# Antibody substitutions against RBM12

A tyrosine, set in a strand among positively charged neighbours, marks this site on human RNA-binding protein 12 (RBM12). The binder is an antibody Fv. All structures and binding effects here are computed predictions, not measurements.

Target sequence: FCVYLKGLPFEAENKHVIDFFKKLDIVEDSIYIAYGPNGKATGEGFVEFRNEADYKAALCRHKQYMGNRFIQVHPITK

Starting design: VH: QVQLVQSGAEVKKPGASVKVSCKASGYTFTSYYMHWVRQAPRQGLEWMGWINPSGGYTRLNQKFKDRVTMTRDTSTSTVYMELSSLRSEDTAVYYCARSYWDTGEYYFDYWGQGTLVTVSS VL: DIVMTQTPLSLSVTPGQPASISCRSSESLLYSDGETYFYWYLHKPGQPPQLLIYEVSNRFSGVPDRFSGSGSGTDFTLKISRVEAEDVGVYYCMQSIELPYTFGGGTKVEIK

Folding the sequences together gives this model.
């Protein structure tokens, strides 16, 4: 049960992702924040949830704020 | 029909606090952020912050973070903005305004009538 | 904070003539979802502010088609094709891509 994150603040860290999904049962070791070949953050990431209910609740946080900007939360399809 | 009705005008001395209310009707109160925006005389609009009525969580403009408290009462569909340590430059009309939160539509479609707060020594 | 710079500060317009108001942001308002978080509001005398245009160019419900918005990135324009007496007031641009939300300084439109 993974979600794809877009629009992350460039200074985003795992702690910000954890706080954004507070009250949901996330797999903390699954948090990934993407960097481009130049070492700069791309604004993308992902995180896994331990159950379907929390995964669906995570999708409802689409366009809610992390820091000063809202972020996108998308389902991952295979 | 959507309605946002604010409390009446206030006159305060410097150093006091003011608490302005905004009562919502005609929509699902917990489905919209409530924002506060003020306008000082001969000046433009200034965003002060928002409250999410569902959980009571707030985001405040850093300019006001130590002086503004926003709360809500879901049983009366009312939000409150309290501004403390008032200064003469806080003289303004204070507006509540809503935005839809669960689809990320961050613009103000309906506004309250405004509450004049006058701070004078 | 994103600075919104409006020009002109005021307009005095003959009824039936066009008006144009510019707004420039200090940063791009285009977000990664492909949308631009830019808006126009009108503050008429004796009334609360009202939404005119959302997301650059979309007229809000009940807004006459003589109002049109355009622009992209950092440069935005509101046009009124034929100014009427009811259009008097102060026009504000706003961004909501980043907290704090910020407004332009306003453009006062008057009938001469």
């Amino acid at each position: 049960f993974c979600v794809y994150l877009k629009g992350l603040p460039f200074e985003a860290e795992n702690k910000h992702v954890i706080d954004f999904f507070k009250k949901l049962d996330i797999v903390e070791d699954s948090i990934y924040i993407a960097y481009g070949p130049n070492g700069k953050a791309t604004g993308e990431g992902f995180v896994e949830f331990r159950n379907e209910a929390d995964y669906k609740a995570a999708l409802c946080r689409h366009k809610q704020y992390m820091g000063n900007r809202f972020i996108q939360v998308h389902p991952i399809t295979k | 029909q959507v309605q946002l009705v604010q409390s009446g005008a206030e006159v305060k001395k410097p150093g006091a606090s003011v608490k302005v209310s905004c009562k919502a009707s005609g929509y699902t109160f917990t489905s919209y952020y409530m924002h506060w925006v003020r306008q000082a005389p001969r000046q433009g609009l200034e965003w002060m912050g928002w409250i999410n009525p569902s959980g009571g969580y707030t985001r405040l403009n850093q300019k006001f973070k130590d002086r503004v408290t926003m709360t809500r009462d879901t049983s009366t569909s009312t939000v409150y903005m309290e501004l403390s340590s008032l200064r003469s430059e806080d003289t303004a009309v204070y507006y509540c305004a809503r935005s839809y939160w669960d689809t990320g539509e961050y613009y103000f479609d309906y506004w309250g009538q405004g509450t004049l707060v006058t701070v004078s020594s | 904070d994103i600075v919104m710079t409006q020009t002109p500060l005021s307009l005095s317009v003959t009824p039936g003539q066009p008006a144009s108001i510019s707004c420039r942001s200090s940063e791009s308002l285009l977000y990664s979802d492909g949308e631009t978080y830019f808006y126009w509001y009108l503050h008429k005398p004796g009334q609360p502010p009202q939404l005119l245009i959302y997301e650059v160019s979309n007229r809000f419900s009940g807004v006459p088609d003589r109002f049109s918005g355009s622009g992209s990135g950092t440069d935005f324009t509101l046009k009124i094709s034929r100014v009427e007496a009811e259009d008097v007031g102060v026009y504000y641009c706003m961004q909501s891509i980043e907290l704090p939300y910020t407004f332009g300084g306003g453009t006062k439109v008057e009938i001469k």

HC and LC mark the binder's heavy and light chains, each numbered sequentially; residues without either label are the target's. The parent is the best design so far.

## LC S32->T

LC S32, in CDR-L1, hydrogen-bonds to Q72. Does threonine enhance binding?

Prediction: No, binding is essentially unaltered. Threonine retains the hydroxyl and the Q72 bond, adding a backbone hydrogen bond with K6 to no clear benefit. The parent stays.

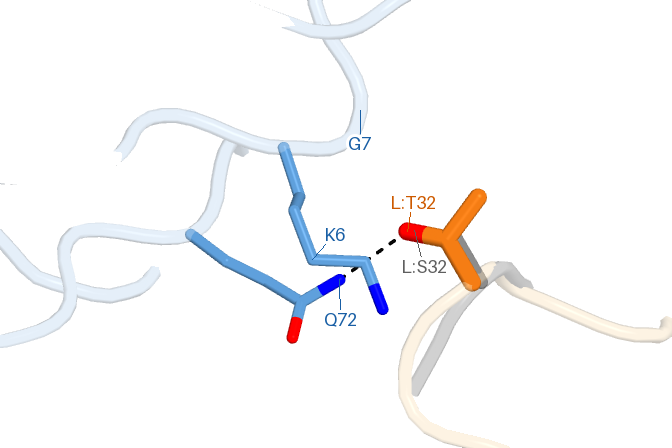
LC S32->T near K6, G7 and Q72, with the old side chain gray, the new orange and target residues blue. Here and below, any dashes link polar atoms that lie close in one sampled model; a bond that most other predictions lack is treated as absent in the text.

## LC S32->T and LC E55->L

LC S32 bonds to Q72, while LC E55 in CDR-L2 has no lasting target contact. Does this pair favour binding or disfavour it?

Prediction: Neither, it seems. Threonine again reaches K6 and Q72, and leucine finds no partner. Neither is kept.

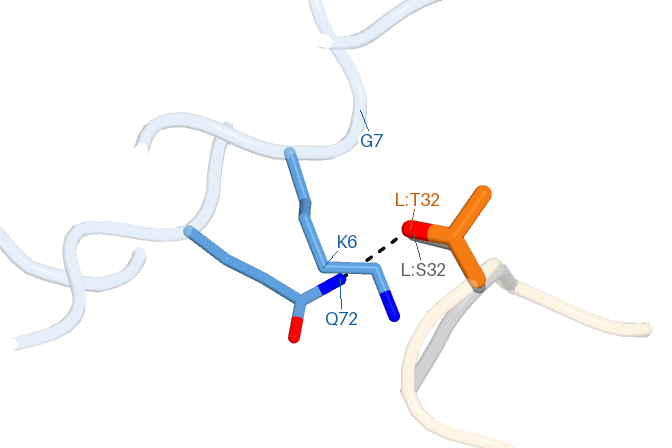
LC S32->T beside K6, G7 and Q72.

## HC Y106->L and LC Y101->L

HC Y106 in CDR-H3 rests against Y65 and F70 and hydrogen-bonds to the K63 backbone. LC Y101 in CDR-L3 hydrogen-bonds to Y65. Is replacing both enhancing, neutral or detrimental?

Prediction: Neutral. HC L106 still lies against Y65, which LC L101 only grazes. New polar contacts, from HC T103 and HC E105 to K63 and from LC S96 to Y65, may offset the lost bonds. Both tyrosines stay.

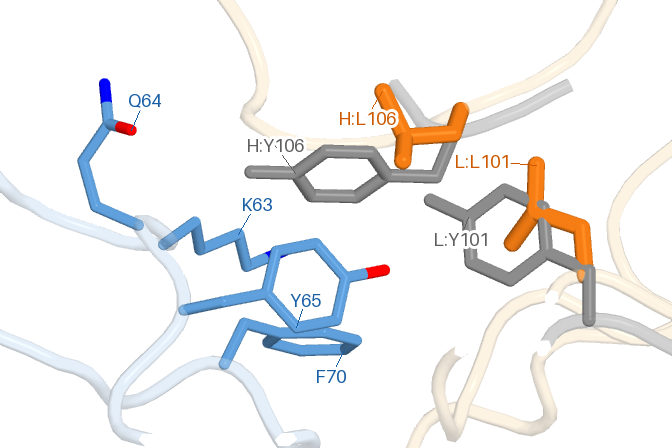
HC Y106->L and LC Y101->L with K63, Q64, Y65 and F70.

## LC E55->Y

LC E55 has no regular target partner. Is the tyrosine variant likely to gain or lose affinity?

Prediction: Likely to gain. Tyrosine only brushes K63, and LC D33 loses its salt bridge to that lysine, so the contacts explain little. Since leucine brought no gain here, removing the charge is probably insufficient. This becomes the parent.

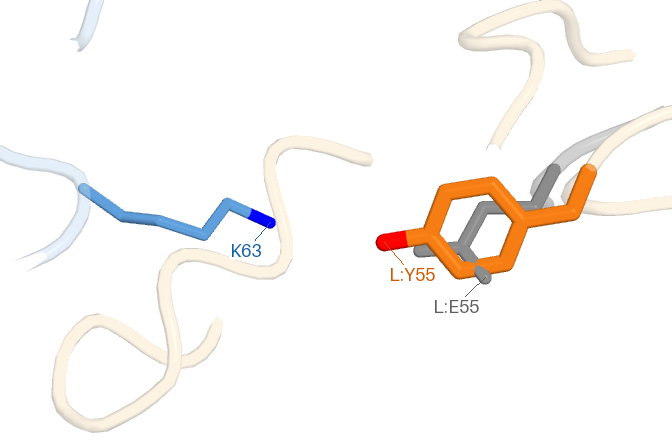
LC E55->Y near K63.

## HC S31->D, HC H35->N, HC W50->M, HC Y57->D and LC E27->Q

HC W50 in CDR-H2 leans on Y65, and LC E27 in CDR-L1 forms a salt bridge with R69. The others, in CDR-H1 and CDR-H2, lack persistent contacts in this parent. Would these substitutions strengthen the grip?

Prediction: Yes, they strengthen binding. Flexible, hydrophobic methionine keeps the Y65 contact, while LC Q27 only skims R69. Elsewhere, HC W101 settles against Q64 and the LC D33 bridge returns. No single substitution can be credited, and all carry forward.

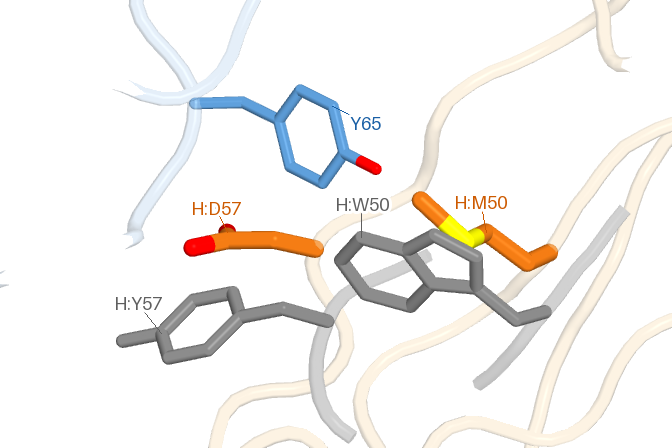
HC W50->M and HC Y57->D with Y65.

## HC S54->N and LC Q27->E

HC S54 in CDR-H2 has no stable contact, and LC Q27 skims R69. How does this pair affect complex formation?

Prediction: It is about unaffected. Neither new residue engages the target, so restoring glutamate does not restore its R69 bridge. The parent stays.

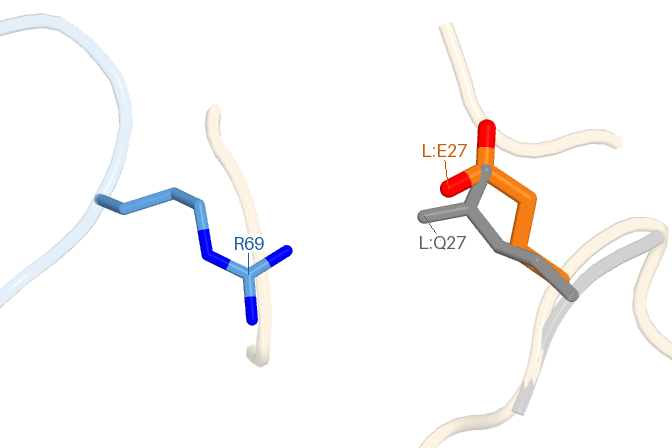
LC Q27->E with R69.

## HC D31->N, HC N52->Q and LC F60->A

These positions, in CDR-H1, CDR-H2 and CDR-L2, make no lasting target contact. Does the variant enhance binding?

Prediction: Yes, slightly. The replacements make none either, leaving the gain unexplained by contacts. All three carry forward.

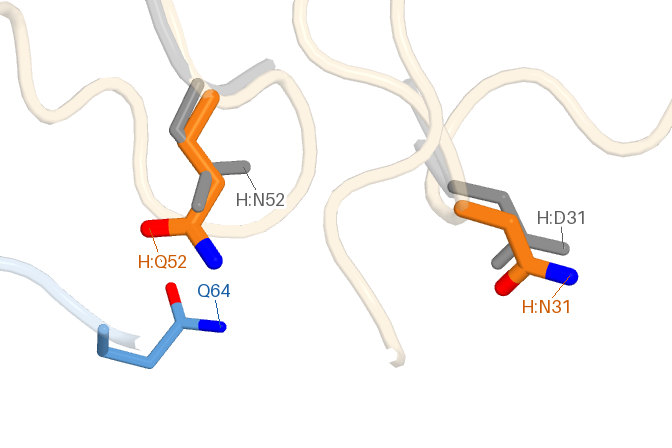
HC N52->Q and HC D31->N with Q64.

## HC G55->E and LC S32->T

HC G55 in CDR-H2 has no target partner, while LC S32 now touches K6 and bonds with K6 and Q72. Does the pair favour binding or disfavour it?

Prediction: Neither, it seems. Glutamate forms a salt bridge with K23, and threonine preserves serine's contacts. LC Y37 gains packing against K63 while LC E98 loses it against R69, so the changes may cancel. The parent stays.

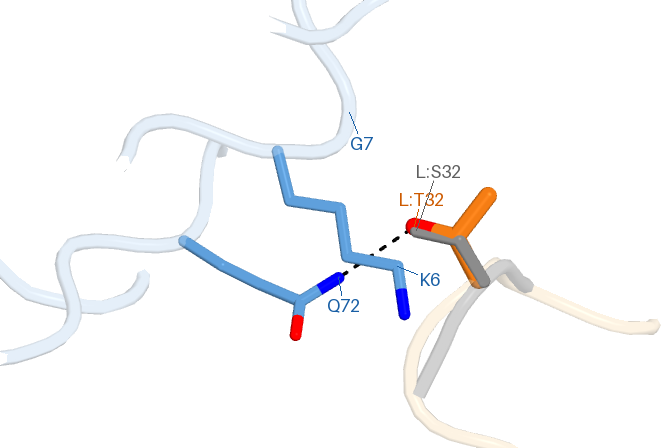
LC S32->T alongside K6, G7 and Q72.

## LC D33->T

LC D33 in CDR-L1 forms a salt bridge with K63. Is threonine enhancing, neutral or detrimental?

Prediction: Strongly detrimental. Uncharged threonine touches K6 and bonds to Q72 instead. Despite some new contacts elsewhere, HC W101 releases Q64 and HC G104 loses its backbone bond with K63. The bridge vanished harmlessly with LC E55->Y, so this wider rearrangement is the likelier cause. Aspartate stays.

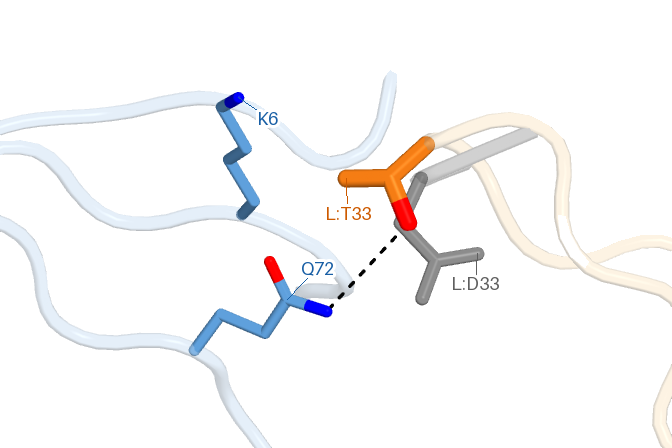
LC D33->T with K6 and Q72, the old binder superimposed on the new pose.

## HC G55->E

HC G55 lacks both a side chain and a target contact. Is glutamate alone likely to gain or lose affinity?

Prediction: Likely to gain slightly. Its negative charge pairs with K23, plausibly helping, and LC Y37 settles against K63. This time LC E98 keeps its R69 packing. This becomes the parent.

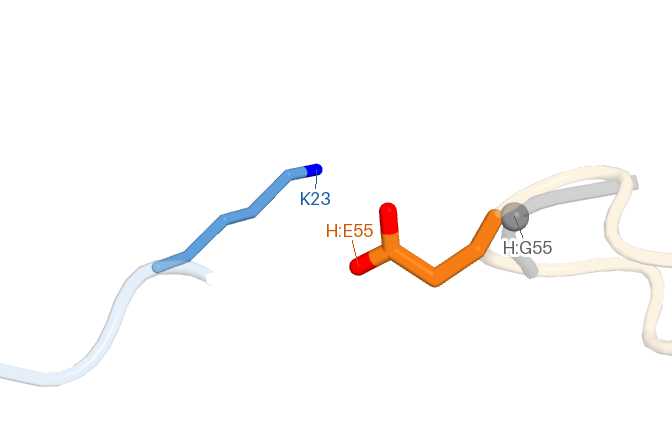
HC G55->E near K23.

## HC Y100->G

HC Y100 in CDR-H3 has no consistent target contact. Would glycine strengthen the grip?

Prediction: No, binding stays roughly where it was. Glycine makes no contact either, suggesting the ring contributes little directly. LC S32 gains packing against K6, and the LC D33 bridge disappears. The parent stays.

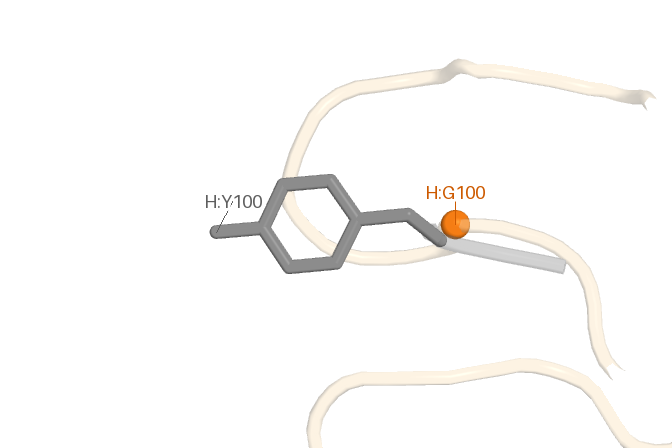
HC Y100->G, with no target residue close enough to draw.

## HC Y106->S

HC Y106 spans Y65 and F70 and bonds to the K63 backbone. What does serine do to complex formation?

Prediction: It is strongly disfavoured. Serine holds none of those contacts, and backbone bonds with K63, Q64 and G67 disappear elsewhere, although HC Y33 gains a bond to Q64. Leucine was tolerated in a paired substitution, so lost hydrophobic bulk probably matters most. Tyrosine stays.

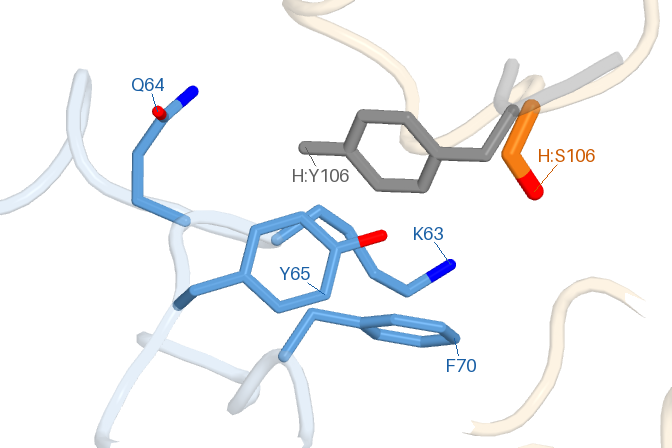
HC Y106->S with K63, Q64, Y65 and F70.

## HC W101->Y and LC S32->T

HC W101 in CDR-H3 lies against Q64 and shares a backbone hydrogen bond with it. LC S32 bonds to Q72. Does this variant enhance binding?

Prediction: No, binding is essentially unaltered. Both conservative replacements preserve those contacts. Threonine adds K6 and HC Y33 meets Y65, without evident benefit. Neither substitution is kept.

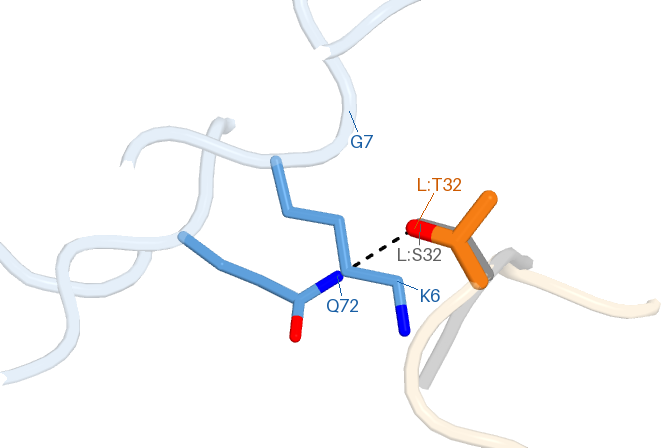
LC S32->T near K6, G7 and Q72.

## HC D57->E, HC W101->Y and LC S32->T

HC D57 has no regular partner, HC W101 holds Q64, and LC S32 bonds to Q72. Does the combination favour binding or disfavour it?

Prediction: Neither, it seems. The Q64 and Q72 contacts persist, threonine bonds with K6, and the longer glutamate bridges to K22. That bridge may barely repay the cost of shedding water. The parent stays.

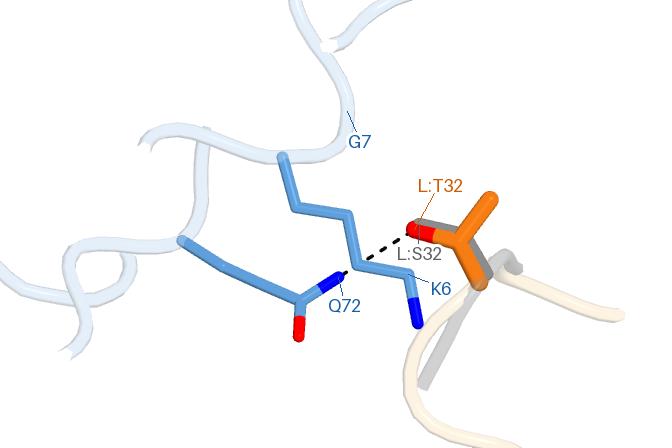
LC S32->T with K6, G7 and Q72.

## HC W101->Y

HC W101 holds Q64 through packing and a backbone bond. Is tyrosine alone enhancing, neutral or detrimental?

Prediction: Neutral. The backbone bond survives, though packing is lost here and between LC E98 and R69. That bond may matter more than ring size. Tryptophan stays.

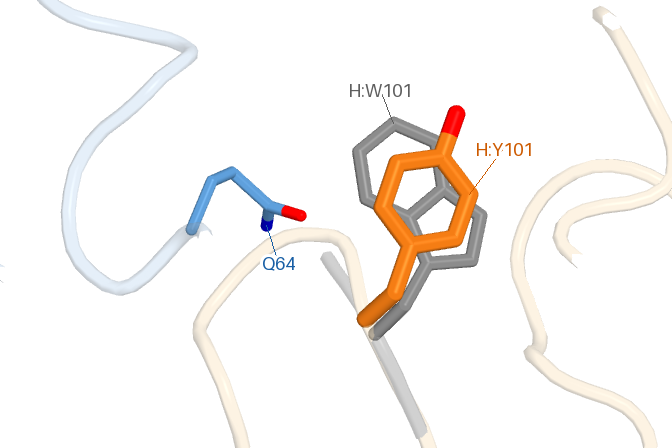
HC W101->Y beside Q64.

## The resulting design

The best design comes from the single HC G55->E substitution. It also inherits HC S31->N, HC H35->N, HC W50->M, HC N52->Q, HC Y57->D, LC E27->Q, LC E55->Y and LC F60->A. It is predicted to bind far better than the start, with moderate confidence in the modelled interface.

Final design: VH: QVQLVQSGAEVKKPGASVKVSCKASGYTFTNYYMNWVRQAPRQGLEWMGMIQPSEGDTRLNQKFKDRVTMTRDTSTSTVYMELSSLRSEDTAVYYCARSYWDTGEYYFDYWGQGTLVTVSS VL: DIVMTQTPLSLSVTPGQPASISCRSSQSLLYSDGETYFYWYLHKPGQPPQLLIYYVSNRASGVPDRFSGSGSGTDFTLKISRVEAEDVGVYYCMQSIELPYTFGGGTKVEIK

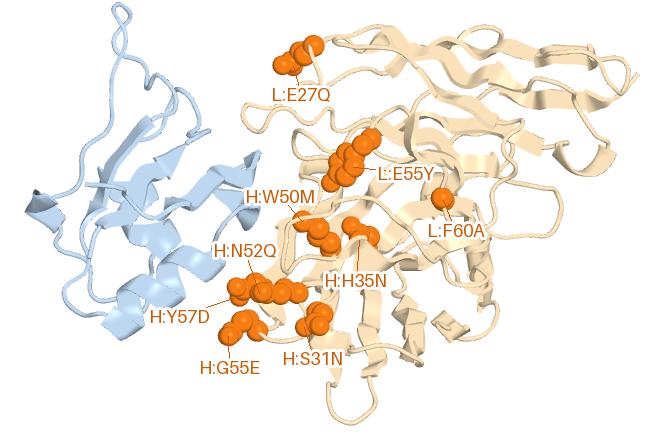
The final complex, with the target pale blue, the binder pale orange and side chains that differ from the start as orange spheres.

## What this target wants

The predictions favour hydrophobic bulk around Y65 and F70, supplied by HC Y106 together with HC M50, LC Y31, LC Y37 and LC L99. They also favour keeping CDR-H3's backbone bonds with K63 and Q64, with either tryptophan or tyrosine at HC 101. Tyrosine is preferred at LC 55, for unclear reasons.

Acidic side chains suit the surrounding positive charges in the models: HC E55 pairs with K23, LC D33 with K63 and LC E98 with R69. Extra contacts with K6 or K22 bring no clear predicted gain. Above all, the predictions argue against serine at HC 106 and threonine at LC 33, both of which disturb CDR-H3's backbone bonds with the target.